The target is a putative transmembrane protein from Alphaproteobacteria.

Target sequence: MLSALNTARRSDGQGPLVISESLCRAALSHARDLAGQGLVGHRGTDGSTPAMRAPRTGFDGRVLGEVVARAPDHEVSVLRDWLDQPESRAVLLDPQARQMGVARHVTPDGMGWWVLLVGTGGDQG

Starting antibody Fv, numbered sequentially along each chain: VH: QVQLKESGPGLVAPSQSLSITCTVSGFSLTKQGVHWVRQPPGKGLEWLGIIDTDGVTFYDSALMSRLSISKDNSKSQVFLKMNSLQSTDTAMYYCASVTVKGNGYRTYWGQGTLVTVSA VL: DVLMTQTPLSLPVSLGDQASISCRSSQILHSGNDPNYLEWYLQKPGQSPKLLIYKVSTRSSGVPDRFSGSGSGTDFTLKISGVEAEDLGVYYCFQSESLPLTFGGGTQLEIK

Folding the sequences together gives this model.
């Protein structure tokens, strides 16, 4: 996921992202919540937004955006689908983004619940 | 069934501290966050802050040095504290919650409590 | 912080008219591929605010079809087709994308 996204970012003239373990944990927590809801969306069942969820895991930057998907597909297909959609593409190619986290939760029926977060750097962001 | 109710002091002197209690029913504070919003008389709504399910707080940037939000999950109570009151802090104070159910939002607001800051 | 600017501040209408309220954000609102960043509230005199519209254009439960929301980027609109007396009050837009969360300044809908 990271390498393919950074290739797309370079082609768009953007700087590369690095993995944030904190954003990955936040992404996984939300992917599990989406699976429990049976729907995709950015608001958690507790009313939380991505910007509220990331600090729970110790992320020290500012959340810039989140993309979500429900798909049995591999990560390459999910990333392609996101890059083909204008709103998802804008999140993934955000010029201010420096860090990312991604997670997939797979339910017993084989469905994948995908969450990707982008954020600023950890200092003054 | 979801209800929020604010309880505050009514009248407070300048430079003192404000304490307001929001008592909730119909949901658990471990499952939903609670927002605080105020409205000065004749003026618009101002978001003050939120306490989430894990006790993490976020505040309005201009007021964060004077605000503290806390809660007691076992008593179903959320507390707003504001220090160094000024007359401009006179407002109706609300607590509110937002839930996601199916594809829809539900929002719940208390009736509000008026706090007047006057000498 | 995201500044939300509403126009007009006061909107006098006759019953049955169409009303249009504008809300502009100081930065582009986006939360990804499920827009969840703009809401409209109505506060009737002496009452707490009530949610009308969320996710830019989705009516809350029980909100009549005469209310519609639209917009993208930084520009958002609430329209009321055929204003009724029960629609009187102050309308607020609210962004829930970026912390701190912020309300617009309000638009008072009143009968001329």
């Amino acid at each position: 996921m990271l390498s393919a996204l950074n290739t797309a970012r370079r082609s768009d003239g953007q700087g590369p992202l690095v993995i944030s373990e904190s954003l990955c944990r936040a992404a996984l927590s939300h992917a599990r919540d989406l699976a429990g809801q049976g729907l995709v969306g950015h608001r958690g069942t507790d009313g939380s937004t991505p910007a509220m969820r990331a600090p729970r895991t110790g992320f020290d930057g500012r959340v810039l955006g989140e993309v979500v998907a429900r798909a049995p597909d591999h990560e390459v297909s999910v990333l392609r689908d996101w890059l083909d959609q204008p709103e998802s593409r804008a999140v993934l190619l955000d010029p201010q983004a420096r860090q990312m986290g991604v997670a997939r939760h797979v339910t017993p029926d084989g469905m994948g619940w995908w969450v990707l977060l982008v954020g600023t750097g950890g200092d003054q962001g | 069934q979801v209800q929020l109710k604010e309880s505050g002091p009514g009248l407070v002197a300048p430079s003192q501290s404000l304490s307001i209690t929001c008592t909730v029913s119909g949901f658990s504070l471990t499952k939903q966050g609670v927002h605080w919003v105020r409205q000065p008389p004749g003026k618009g709504l101002e978001w003050l802050g939120i306490i989430d399910t894990d006790g993490v707080t976020f505040y309005d940037s201009a007021l964060m040095s004077r605000l503290s939000i806390s809660k007691d999950n076992s008593k179903s109570q959320v507390f707003l504290k504001m220090n160094s009151l000024q007359s401009t802090d006179t407002a109706m104070y609300y607590c509110a919650s937002v839930t996601v159910k199916g594809n829809g939002y539900r929002t719940y607001w208390g009736q509000g409590t008026l706090v007047t800051v006057s000498a | 912080d995201v500044l939300m600017t509403q126009t007009p501040l006061s909107l006098p209408v006759s019953l049955g008219d169409q009303a249009s309220i504008s809300c502009r954000s100081s930065q582009i609102l986006h939360s990804g591929n499920d827009p969840n960043y703009l809401e409209w509230y109505l506060q009737k005199p002496g009452q707490s605010p009530k949610l009308l519209i969320y996710k830019v254009s989705t009516r809350s439960s029980g909100v009549p079809d005469r209310f519609s929301g639209s917009g993208s980027g930084t520009d958002f609109t609430l329209k009321i087709s055929g204003v009724e007396a029960e629609d009187l009050g102050v309308y607020y837009c609210f962004q829930s994308e970026s912390l701190p969360l912020t309300f617009g300044g309000g638009t008072q809908l009143e009968i001329k």

All structures and outcomes here are computed predictions, untested by experiment.

The first mutant combines heavy D52Y in CDR-H2 with heavy Y105W in CDR-H3. Heavy D52 forms a salt bridge with target R56, while heavy Y105 lies against target R43 and hydrogen-bonds to it. The pair is predicted to be strongly deleterious, and the parent sequence is kept. No reliable binding pose emerges, so lost charge pairing and added bulk are only possible causes.

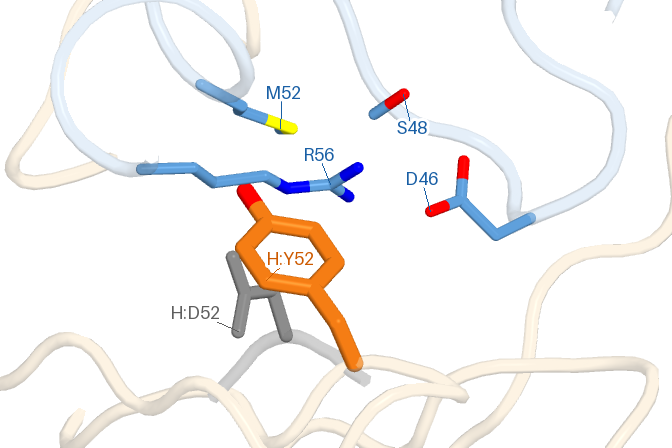
Heavy D52Y near target D46, M52 and R56, with the old side chain gray, the new one orange and target residues blue. Only one of the repeated predictions is pictured each time, with dashes for its possible hydrogen bonds; the discussion ignores those that don't recur across predictions.

Light N33Y and N36A both alter CDR-L1. Light N33 hydrogen-bonds with target H42 and the V68 backbone and touches V67 and S88, whereas light N36 has no lasting contact. These mutations are expected to hurt badly. The antibody cannot be placed with confidence, perhaps because tyrosine does not fit the asparagine's niche.

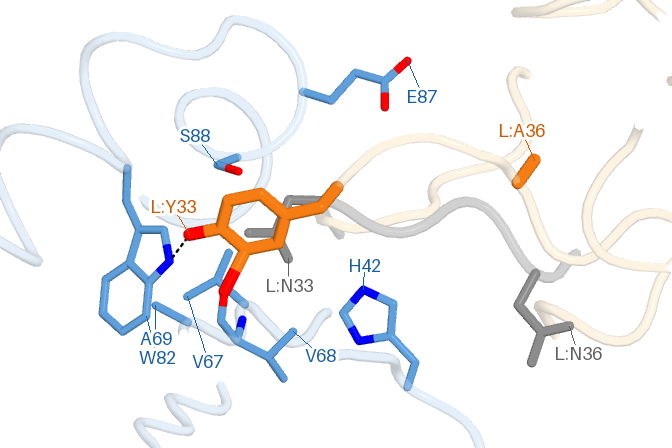
Light N33Y and N36A with target H42, V67, V68 and S88.

Heavy F58M changes a CDR-H2 ring resting on target M52 and P55, and light D34F changes a residue lying against target G41 and H42. Together they are predicted to destabilize the complex. Heavy M58 reaches only M52, and light F34 keeps just a backbone hydrogen bond to H42. Reduced packing at either site could be responsible.

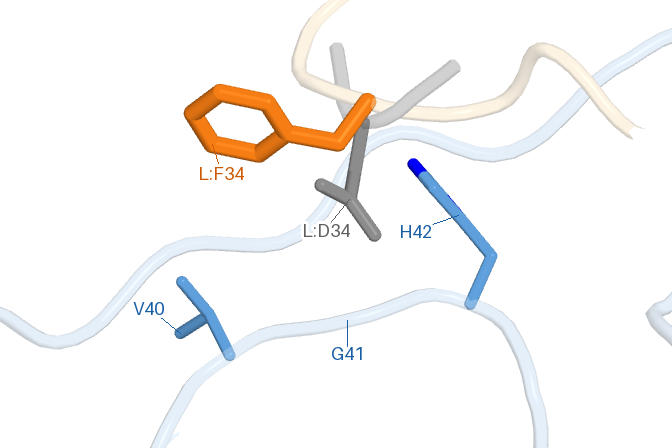
Light D34F beside target V40, G41 and H42.

The next mutant carries light H30R and S31L in CDR-L1. Light H30 has no persistent partner, while the S31 backbone hydrogen-bonds to target H42. The pair is predicted to be beneficial and enters the parent sequence. Light R30 forms a salt bridge with target D94, and light L31 packs against target H42 and P50 while pairing backbones with E66. The added nonpolar contact plausibly helps, although neither mutation is tested alone.

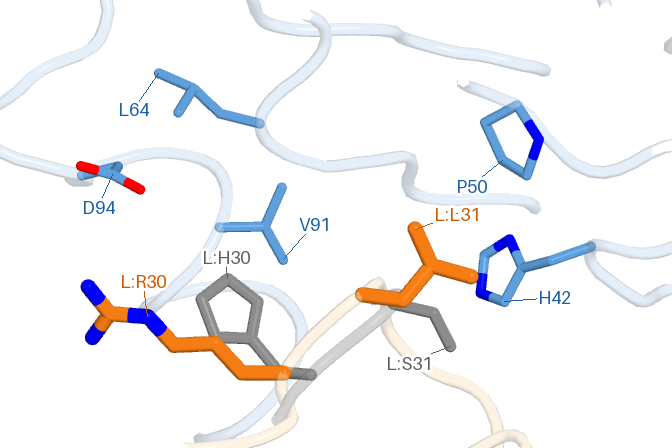
Light H30R and S31L with target H42, P50 and D94.

Heavy D52N removes the charge facing target R56, and light Y37F removes a hydroxyl from a CDR-L1 residue that touches target H42 and R43 and hydrogen-bonds to the H42 backbone. This combination is expected to hurt and is dropped. Heavy N52 only grazes target M52 and R56, while light F37 spreads over target H42, R43, T49 and P50. The lost polar interactions may outweigh the extra packing.

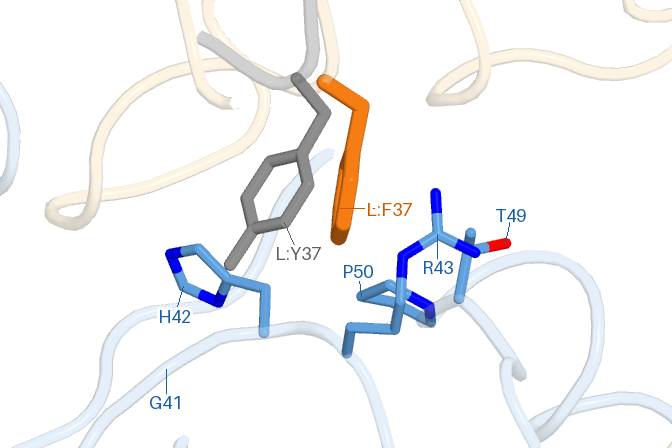
Light Y37F among target H42, R43, T49 and P50.

Heavy N103D alters a CDR-H3 residue that brushes target L39, and light N36P alters one with no steady contact. Predicted to stabilize the complex, this mutant becomes the parent sequence. Neither residue gains a contact, and light R30 loses its salt bridge, so the contacts do not explain the result. Proline might stiffen CDR-L1 in a useful shape.

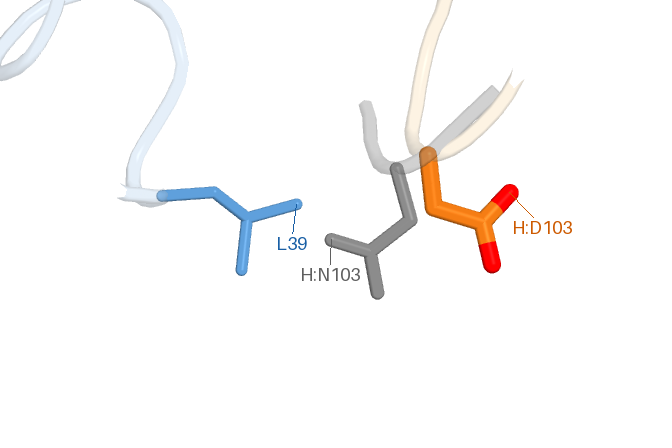
Heavy N103D near target L39.

Heavy F58L replaces the ring on target M52 and P55, while heavy G102A adds a methyl group near target L39. The predicted effect is neutral, and the parent sequence stands. Heavy L58 holds M52 but loses P55. New contacts elsewhere, including heavy V56 against target R56, may compensate.

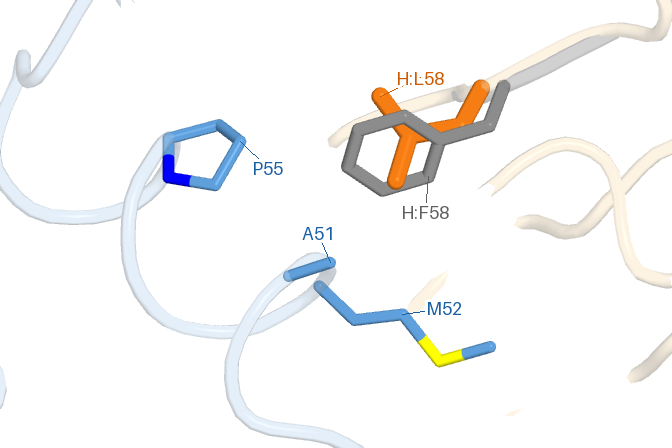
Heavy F58L with target A51, M52 and P55.

Heavy T53N and V98A change residues that touch target D46 and R43, respectively. They are expected neither to help nor to hurt, and are not retained. Heavy N53 keeps D46 and adds a hydrogen bond to target R56, while heavy A98 no longer reaches R43. A gain and a loss may cancel.

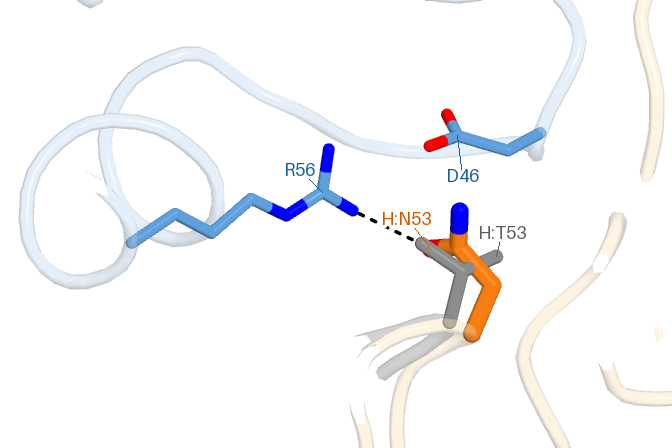
Heavy T53N with target D46 and R56.

Light L99D, a single mutation in CDR-L3, replaces a leucine lying against target A51 and M52. It is predicted to destabilize the complex severely. No dependable pose results, probably because a carboxylate is costly to bury against this nonpolar patch.

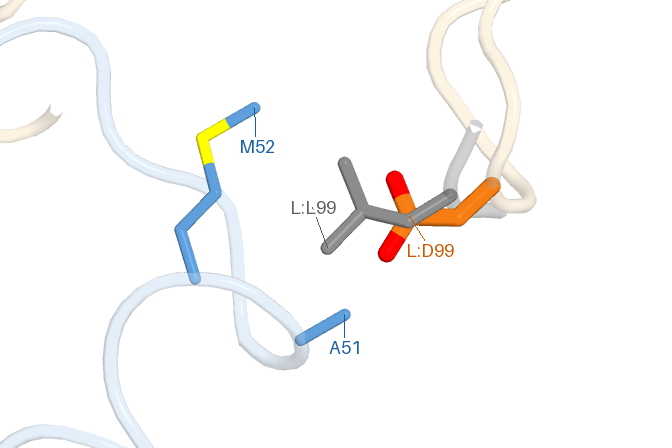
Light L99D beside target A51 and M52.

Light L99S changes the same leucine, together with light L31I at a residue that touches target P50 and pairs backbones with E66. The prediction is strongly deleterious. Light I31 preserves both interactions, but light S99 makes no lasting contact. Losing nonpolar cover on target A51 and M52 is the likelier cause, consistent with the aspartate result.

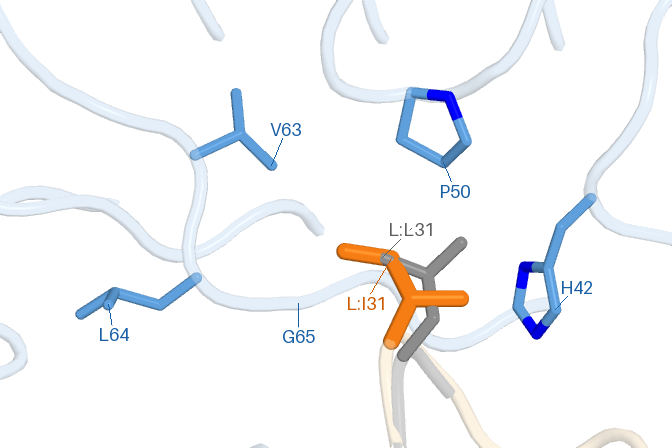
Light L31I with target H42, P50 and L64.

Heavy K31Y alters a CDR-H1 residue that skims target D46, and heavy F58I alters the contact with target M52 and P55. The mutant is expected to hurt considerably. Heavy Y31 stays peripheral, heavy I58 hardly reaches either partner, and light L99 loses M52. A branch close to the backbone may fit poorly at heavy 58, though the tyrosine could also contribute.

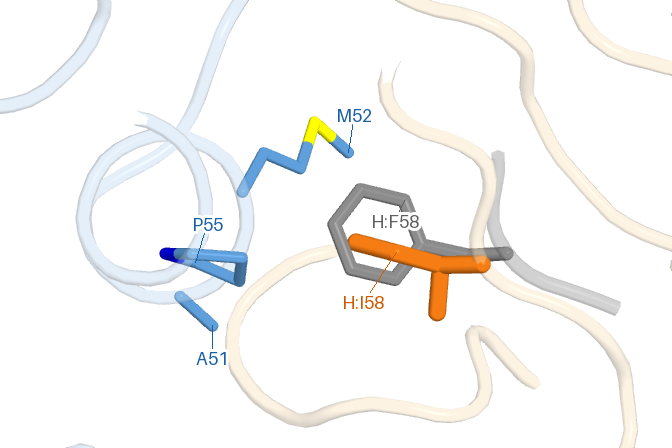
Heavy F58I with target A51, M52 and P55.

Heavy D52E lengthens the acid that pairs with target R56 and sits near target D46. It comes with light G32N, at a CDR-L1 glycine that lightly touches target H42, E66, E87 and V91. A large destabilization is predicted. Yet heavy E52 keeps the salt bridge and light N32 gains hydrogen bonds to target H42, E66, V68 and S88, so the local contacts explain little. Elsewhere, heavy T99 loses its bond to target T45 and light N33 loses target V67, suggesting that the larger residues disturb other interactions.

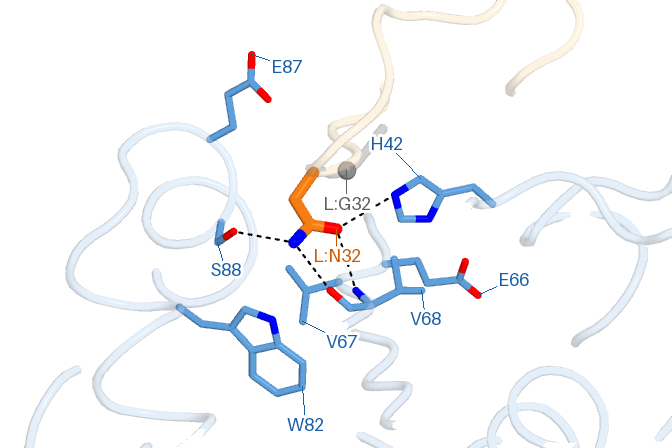
Light G32N among target H42, E66, V68 and S88.

Light Y37L, on its own, replaces the tyrosine that leans on target H42 and bonds to its backbone. It is predicted to be beneficial and joins the parent sequence. Light L37 packs against target T49, and further contacts appear between heavy V100 and target Q37, light L31 and target H42, and light D34 and target G41. A smaller nonpolar side chain may let the surrounding loops settle closer.

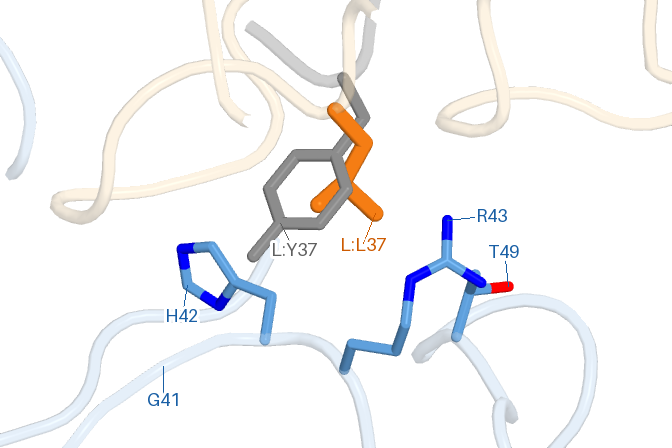
Light Y37L with target G41, H42, R43 and T49.

Heavy Q32R changes a CDR-H1 residue grazing target T45 and D46, and heavy D54E extends a CDR-H2 residue resting on target R56. The pair is predicted to be neutral and is left behind. Heavy R32 remains marginal and E54 keeps its contact, so the extra length apparently adds little.

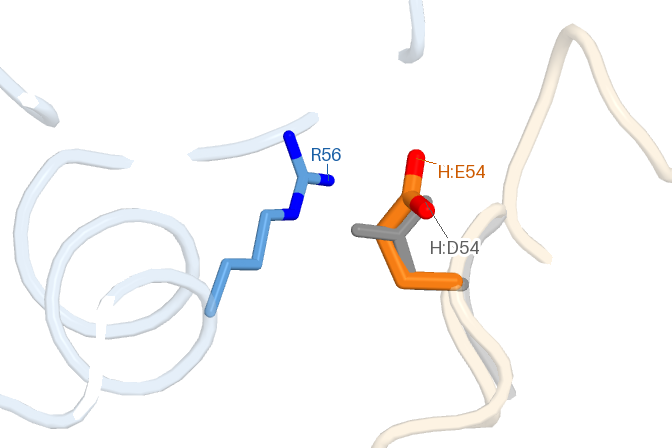
Heavy D54E beside target R56.

Heavy Y105S removes a ring from target R43, while light L37F introduces one at the contact with target T49. These mutations are expected to hurt greatly. Heavy S105 scarcely reaches R43, and light F37 touches target H42, R43 and T49, but light D34 loses target G41. Uncovering the arginine, restoring bulk at light 37, or both could account for this.

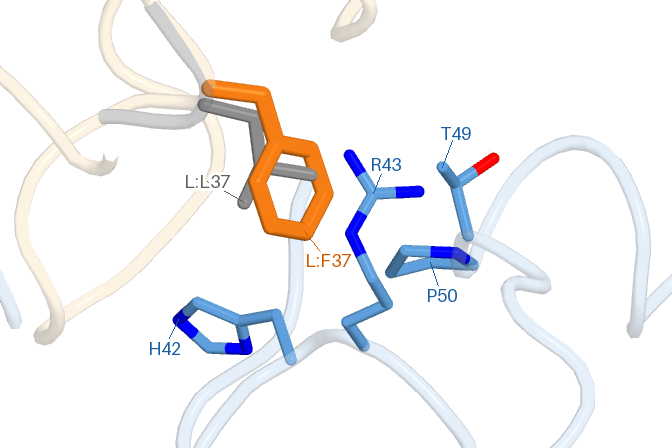
Light L37F with target H42, R43 and T49.

Heavy V98T alters a contact with target R43, and light D34E alters one with target G41 and H42. Predicted stability is essentially unchanged, so the parent sequence stays. Heavy T98 makes only glancing contacts, while light E34 also reaches target V40, which might offset that loss.

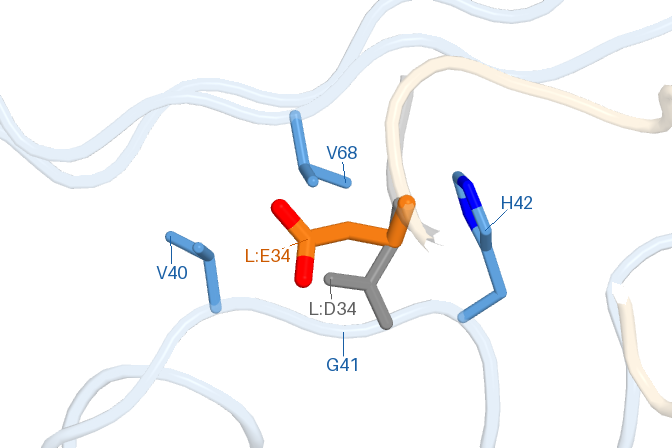
Light D34E with target V40, G41 and H42.

Light D34E alone isolates the change at the aspartate that touches target G41 and bonds through its backbone to H42. It too is predicted to be neutral and is not adopted. Glutamate keeps those interactions and again adds target V40. This suggests that the extra contact is worth little, and that heavy V98T costs little.

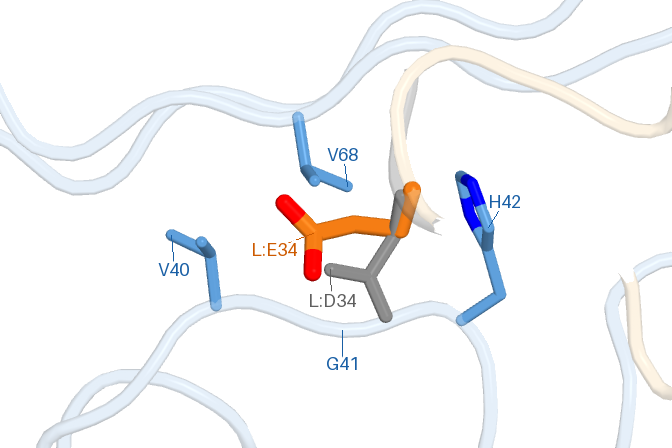
Light D34E as a single mutation, near target V40, G41 and H42.

The best design carries heavy N103D and light H30R, S31L, N36P and Y37L. It is predicted to be far better than the starting antibody, with a confidently modelled interface.

Final sequence: VH: QVQLKESGPGLVAPSQSLSITCTVSGFSLTKQGVHWVRQPPGKGLEWLGIIDTDGVTFYDSALMSRLSISKDNSKSQVFLKMNSLQSTDTAMYYCASVTVKGDGYRTYWGQGTLVTVSA VL: DVLMTQTPLSLPVSLGDQASISCRSSQILRLGNDPPLLEWYLQKPGQSPKLLIYKVSTRSSGVPDRFSGSGSGTDFTLKISGVEAEDLGVYYCFQSESLPLTFGGGTQLEIK

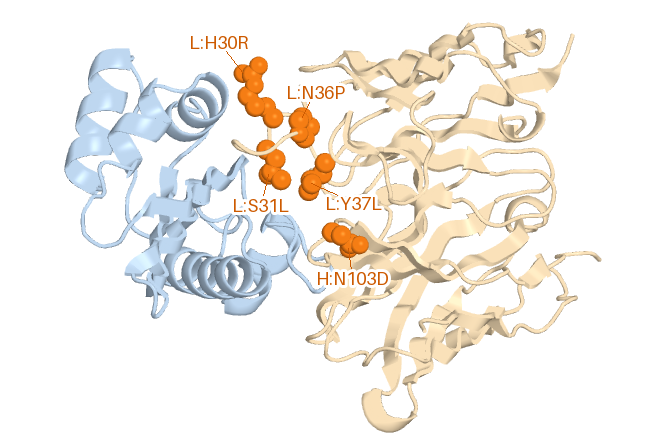
The final complex, with the target pale blue, the antibody pale orange and side chains that differ from the start as orange spheres.

The predictions favor a binder that covers target A51, M52 and P55 with nonpolar side chains, most clearly leucine at light 99, supported by phenylalanine or perhaps leucine at heavy 58. In CDR-L1 they favor leucine at light 37 against target T49, along with light L31 against target H42 and P50. Light R30, L31 and P36 and heavy D103 are supported only by paired mutations. Light G32 and N33 appear best preserved, while light 34 accepts either acid.

Around the target's arginines, the favored design pairs heavy D52 with R56, and light E39 and heavy Y105 with R43, although E39 is never varied and the other two are never changed alone. The clearest thing to avoid is an acidic or small polar residue at light 99. More tentatively, the predictions disfavor replacing heavy D52 or Y105 and crowding CDR-L1 with aromatic rings, even where a larger residue makes more contacts.